The surface this binder covers is made of loops near the start of the target, 2-iminobutanoate/2-iminopropanoate deaminase. They are rich in small residues such as serine, glycine and alanine, with a few prolines and isoleucines among them. The binder is a 74-residue minibinder with two helices.

Target sequence: MSSLIRKVISTTKAPAAIGPYSQAVLVDRTLYISGQLGLDPSSGQLVPGGVKEEAKQALTNIGEILKAAGCDFSNVVKTTVLLADINDFSTVNDIYKQYFKSHFPARAAYQVAALPRGGRVEIEAVAVQGPLTSA

Starting design: SREERRRRLIEEAIHLLENMEEAAKRFAKYLKKMKKKGNSPKTRKKLAEAAEYNLARIEYAAEQLRDIAEELAQ

Modelled complex:
């Protein structure tokens, strides 16, 4: 009987993990992606343009991490959207649906007291590798 | 097995080294921009923060590599 393999997944095309966390962790076929802010991977700085541009960048960062694990957005089964201001949800949602088009992930969305770096949005995701077929 | 574990650690170490190489290139880029005459105080601060971010990437990767090297020596 063999144990499950735990593998760190990362890419330089998304912001590096600088701290006691991994950019993503893969166990069996399940990929756990750390919460992504709208950070430029090169500079580590929030992209200008407010919540709209930050959401685009956060989802771009998630996309790069998915790619590093052989996945794309269709492999995502769960997301959590953290907002600095709940009134931004409709704006974030308009961006979000450009990346998640069918077979939408299960989702929680809510306002938090503060996000790192003064971010306006943070998105975390869980994905499952391989082809997924619908029942 | 012990052989499979060792191979995975080596793969992880190589990935960390590739990450460090890329971080070093970005660090050097921001240092070179900081050498330019005429940078405003605001620009200097942003460049310094970008350089520091990439240095932190190197430092953290080096910590992870130390842990791997200790395990491989066992």

All structures and binding effects here are computed, not measured. The starting design has no reliably predicted placement on the target, so its residues have no contacts to describe. Each variant builds on the best design so far, and every mutation is in the binder.

## E49L + A56E

On helix 2, Glu49 gives up its charge and Ala56 acquires one. The short version: likely no change in binding. The binder's placement remains uncertain, and the starting design stays.

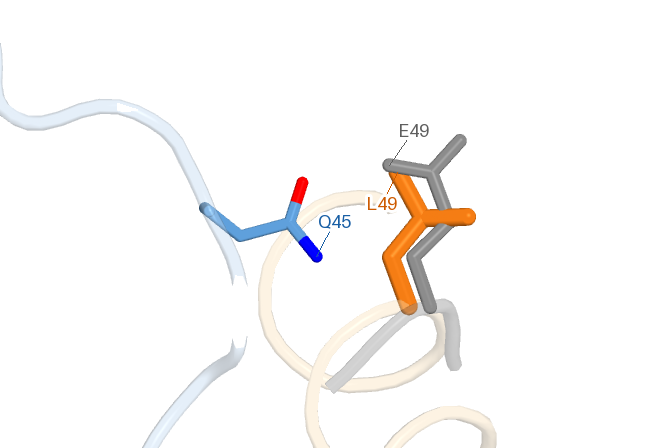
E49L near target Gln45, with the old side chain in gray, the new one in orange and target residues in blue. These views use one predicted model apiece and draw its polar contacts as dashes; only those that persist from model to model count as bonds in the text.

## Y30N + Y60H

Tyr30 on helix 1 and Tyr60 on helix 2 become smaller polar residues. Against the starting design, this pair likely loses on binding. With no dependable placement, contacts cannot say why.

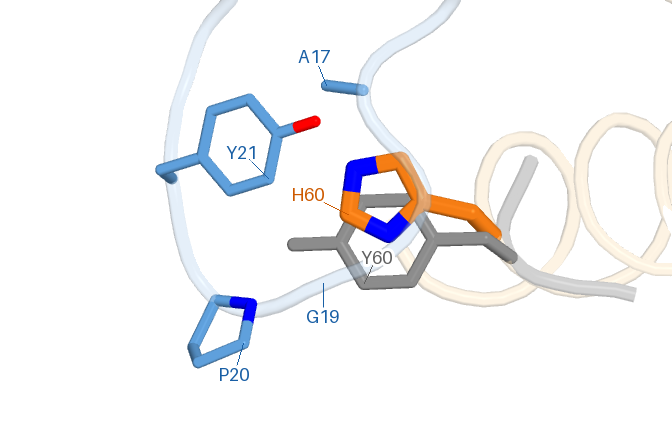
Y60H beside target Ala17, Gly19, Pro20 and Tyr21.

## E49Q + N54H

On helix 2, Glu49 becomes a neutral amide and Asn54 a bulkier histidine. The binder is predicted to grip the target worse. It still has no clear position, leaving the cause open.

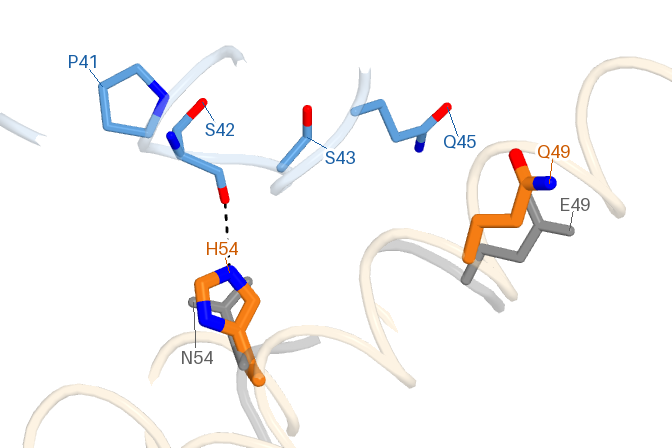
N54H and E49Q with target Pro41, Ser42, Ser43 and Gln45.

## Y30L + R57Y

Tyr30 trades its ring for leucine, while Arg57 on helix 2 trades its charge for a ring. In short, binding is likely worse. Again there is no trustworthy interface to explain it.

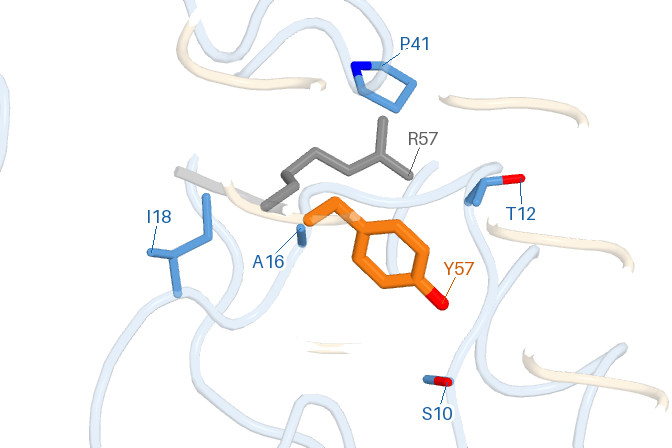
R57Y with target Ser10, Thr12, Ala16, Ile18 and Pro41.

## E22Q

Glu22 on helix 1 loses its charge but keeps its shape. Against the starting design, E22Q likely ties on binding. The placement stays unresolved, and the mutation is dropped.

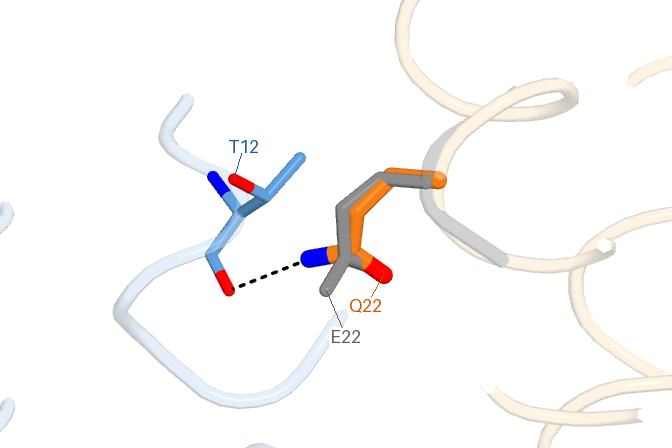
E22Q next to target Thr12.

## Y60Q

Tyr60 on helix 2 becomes a slimmer, more flexible glutamine. With Y60Q, the binder is predicted to grip the target better, making this the best design so far.

A credible interface now appears, with Gln60 hydrogen-bonding to the backbone of target Ala17 and Gly19. A glutamine amide can both donate and accept hydrogen bonds, which probably suits this exposed backbone better than a rigid ring does.

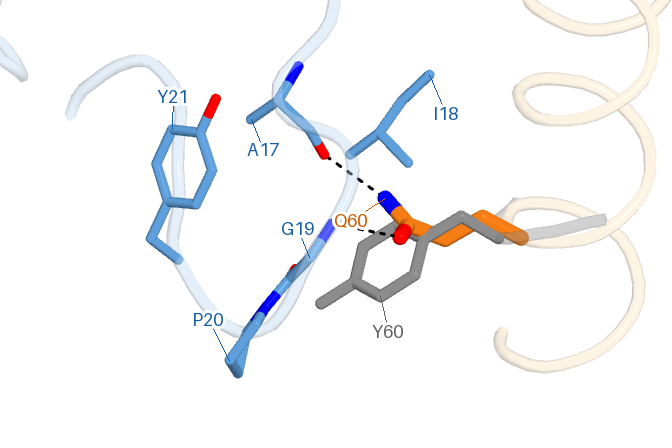
Y60Q against target Ala17, Ile18, Gly19, Pro20 and Tyr21.

## N19M + E22V

On helix 1, Asn19 only grazes target Thr12, while Glu22 rests against it. Both become nonpolar. The short version: likely better binding, and both mutations carry forward.

Met19 lies along target Ser10, Thr11 and Thr12, and Val22 keeps the Thr12 contact. Binder His15 gains a hydrogen bond to the target's Ser10 backbone, while Arg26 and Tyr53 add packing. In exchange, binder Ala56 and Arg57 leave target Ile18, and Gln60 loses its bond to target Gly19. Better nonpolar cover around the threonines may outweigh those losses, though neither mutation is tested alone.

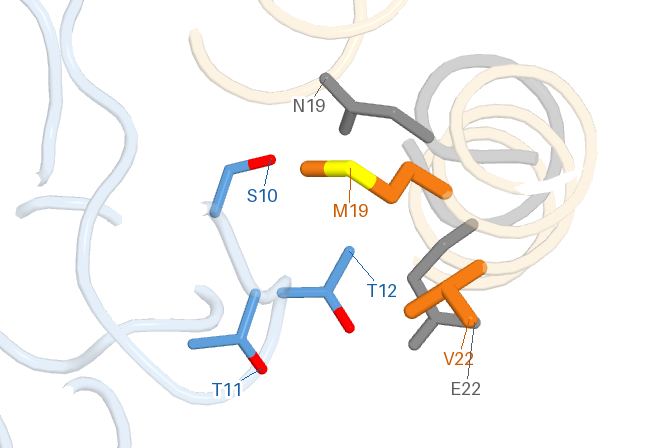
N19M and E22V with target Ser10, Thr11 and Thr12.

## R8V

Arg8, early in helix 1, just brushes target Ile5. Against the best design so far, R8V likely ties on binding. Val8 makes no lasting contact, which suggests the original one matters little. Arg8 stays.

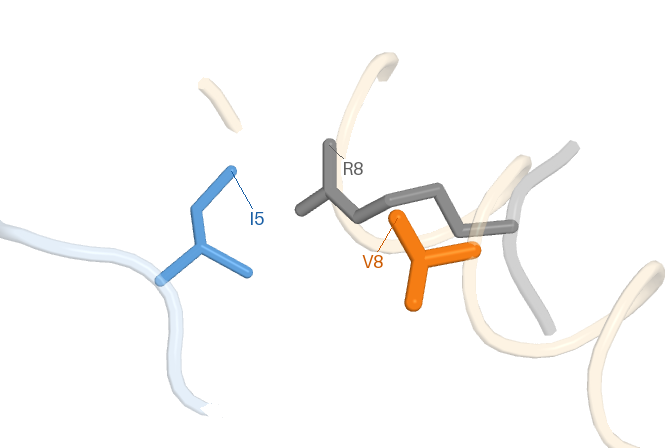
R8V near target Ile5.

## M19S + V22E

Met19, which spans target Ser10 to Thr12, shrinks to serine, and Val22, against target Thr12, returns to glutamate. The predicted grip is worse, so Met19 and Val22 remain.

Ser19 hardly reaches target Thr12, though Glu22 still packs there. The contacts elsewhere revert to their state before N19M + E22V, including loss of the His15 bond to the target's Ser10 backbone. This supports the idea that the nonpolar pair helps seat helix 1.

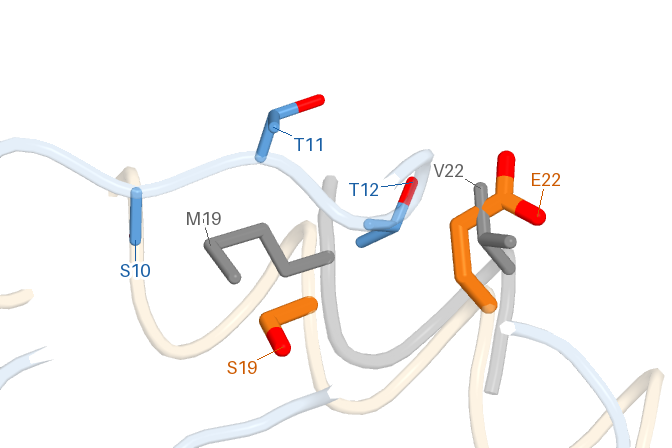
M19S and V22E with target Ser10, Thr11 and Thr12.

## K45R + R57V

On helix 2, Lys45 has no consistent target contact. Arg57 hydrogen-bonds to the backbone of target Thr11, Ala14 and Pro41 and packs against target Ala16. In short, binding is likely far better, and this becomes the best design so far.

Arg45 stays off the target too. Val57 gives up the hydrogen bonds and nestles against target Ala16 and Ile18. Binder Ala56 and Gln60 also meet Ile18, and Gln60 regains its bond to target Gly19, although Met19, Arg26 and Tyr53 each shed some packing. A compact nonpolar side chain plausibly lets helix 2 settle onto Ile18. That points to R57V, but the two mutations are never separated.

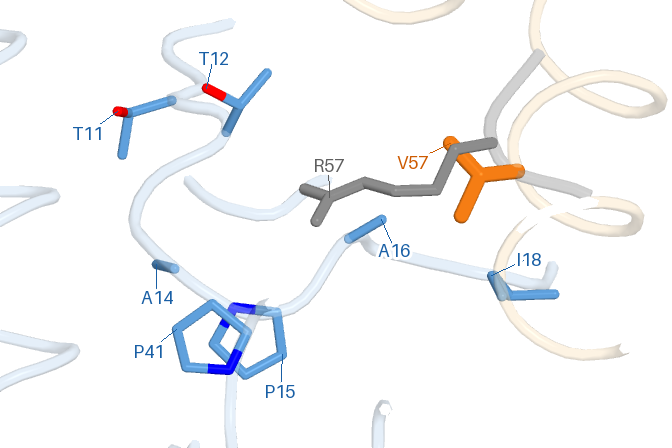
R57V among target Thr11, Thr12, Ala14, Pro15, Ala16, Ile18 and Pro41.

## R26L + Q60V

Arg26 on helix 1 hydrogen-bonds to the backbone of target Thr12 and Pro41 and leans on Ser42. Gln60 bonds to the backbone of target Ala17 and Gly19 and packs against Ile18. Against the best design so far, this pair likely loses on binding.

Leu26 keeps only the Ser42 packing, Val60 scarcely meets the target, and binder Lys29 loses its hydrogen bond to target Ser42. Neither new side chain can hydrogen-bond, which probably accounts for the decline.

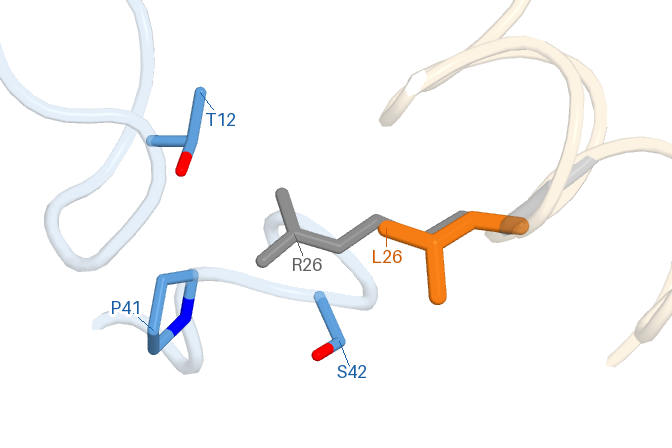
R26L with target Thr12, Pro41 and Ser42.

## A56S + Q60N

Ala56, resting on target Ile18, gains a hydroxyl. Gln60, bonded to the backbone on either side of that isoleucine, shortens by one carbon. The binder is expected to grip the target worse.

Ser56 still packs against Ile18, but Asn60 only skims the loop, and binder Tyr53 loses contact with target Ser42. Asparagine has the same amide yet seems to lack the reach. A polar serine beside isoleucine may also cost something.

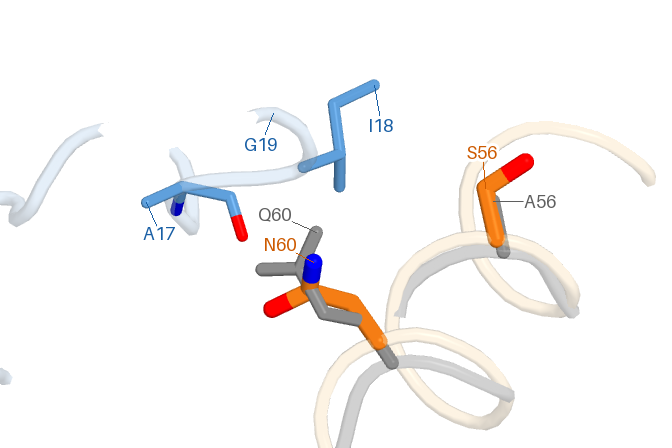
Q60N and A56S with target Ala17, Ile18 and Gly19.

## A69L

Ala69, near the end of helix 2, makes no regular contact with the target. The short version for A69L: likely no change in binding. Leucine finds nothing to touch either, and Ala69 stays.

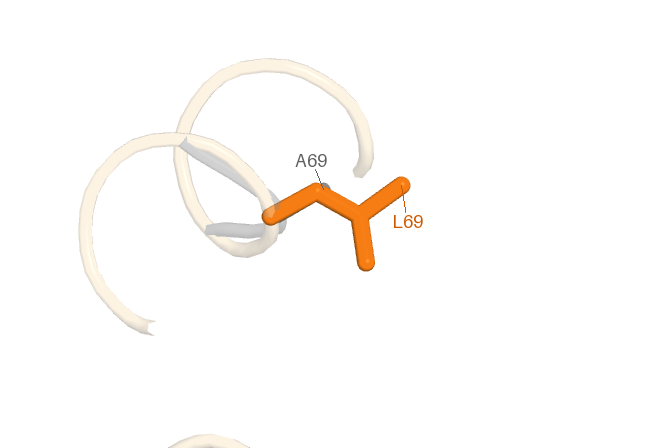
A69L, with no target residue close enough to draw.

## R8Y + R26K

Arg8 lightly touches target Ile5, while Arg26 bridges the backbone of target Thr12 and Pro41. Against the best design so far, this pair likely loses on binding by a wide margin.

Tyr8 now packs against Ile5. Lys26 keeps the positive charge and the contact with target Ser42, but neither backbone bond. Arginine's broad, forked tip can probably link two loops in a way that lysine's single amine cannot, although Tyr8 may share the blame.

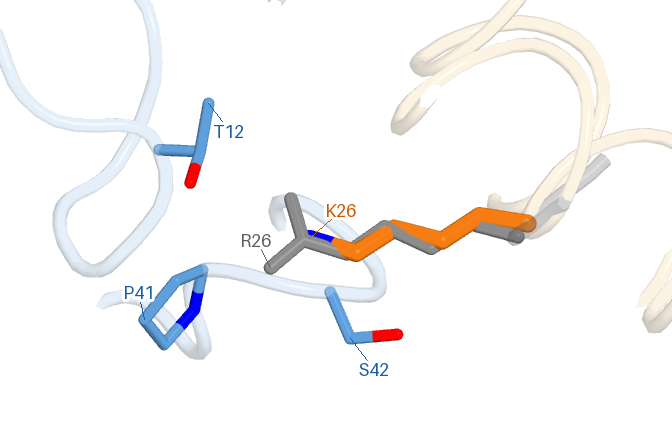
R26K with target Thr12, Pro41 and Ser42.

## A50L + Y53N

On helix 2, Ala50 sits against target Ser43. Tyr53 hydrogen-bonds to the backbone of target Ala16 and contacts Ile18, Ser42, Ser43 and Gly44. With both replaced, the predicted grip is far worse.

The binder no longer has a reliable placement. Asparagine is probably too small to span both loops as tyrosine does, and leucine may crowd Ser43. Either could be responsible.

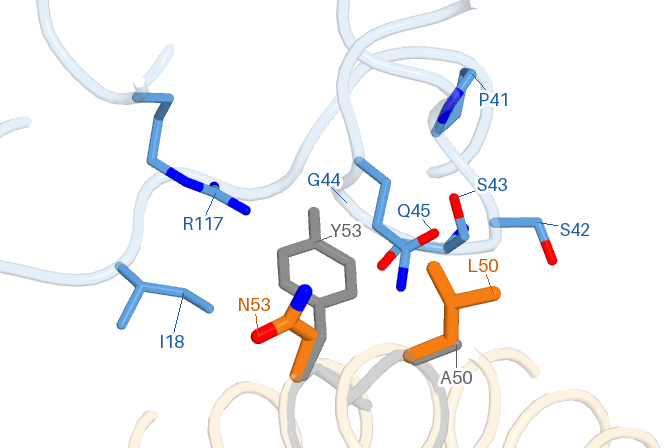
Y53N and A50L laid onto the earlier design's pose, with target Ile18, Pro41 to Gln45 and Arg117.

## R26Q + N54Y

Arg26 holds the backbone of target Thr12 and Pro41, and Asn54 on helix 2 hydrogen-bonds to the backbone of target Ser42. In short, binding is likely far worse.

The predicted placement becomes uncertain. Glutamine may be unable to reproduce the arginine bridge, and tyrosine may be too bulky for the asparagine's spot. Their effects cannot be told apart.

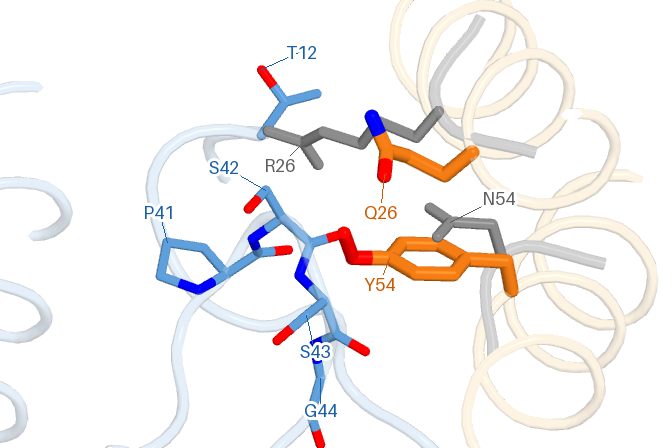
N54Y and R26Q with target Thr12 and Pro41 to Gly44.

## Y30F

Tyr30 on helix 1 hydrogen-bonds to target Ser42 and lies against Ser42 and Ser43. Phenylalanine removes just its hydroxyl. Against the best design so far, Y30F likely ties on binding, so Tyr30 stays.

Phe30 preserves the packing, while both its own hydrogen bond to Ser42 and that of binder Lys29 disappear. Those bonds appear dispensable.

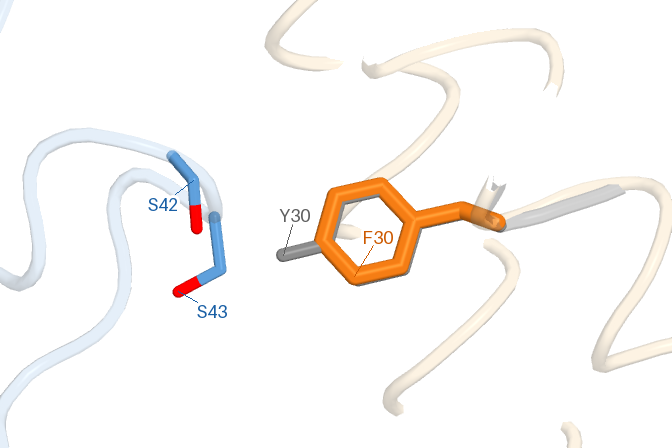
Y30F beside target Ser42 and Ser43.

## What this target wants

The best design overall is the K45R + R57V variant, which also carries Y60Q, N19M and E22V. It has a confidently modelled interface and is predicted to bind far better than the starting design.

Final design: SREERRRRLIEEAIHLLEMMEVAAKRFAKYLKKMKKKGNSPKTRRKLAEAAEYNLAVIEQAAEQLRDIAEELAQ

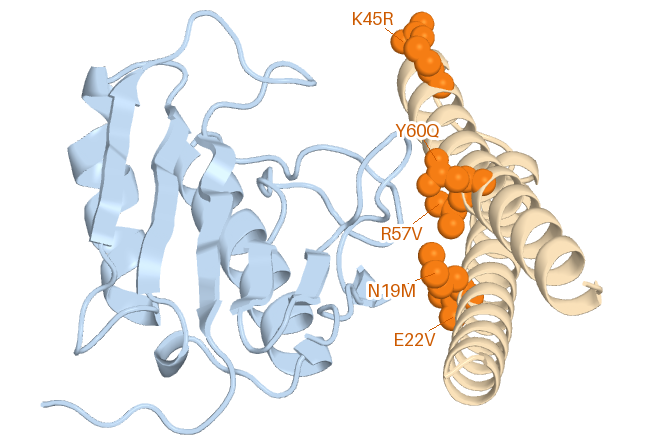
The final complex, with the target in pale blue, the binder in pale orange and side chains that differ from the start as orange spheres.

The predictions favor polar side chains that reach the target's loop backbone. Binder Gln60, bonded to target Ala17 and Gly19, has the clearest support because it improves predicted binding on its own. Binder Arg26 links target Thr12 and Pro41, Tyr53 spans from target Ala16 to Gly44, and Asn54 holds target Ser42. Variants replacing these three fare worse, though always with a second mutation present. Binder His15 adds bonds to target Ser10.

Between those anchors, the predictions favor nonpolar packing: Met19 and Val22 on target Thr12, Ala56 and Val57 around target Ile18, and a small Ala50 against target Ser43. At binder position 30, either tyrosine or phenylalanine serves, while positions 8 and 69 seem to offer little.

They argue against shortening Gln60, swapping Arg26 even for lysine, shrinking Tyr53, or adding bulk at binder positions 50 and 54, close to the target's serine loop.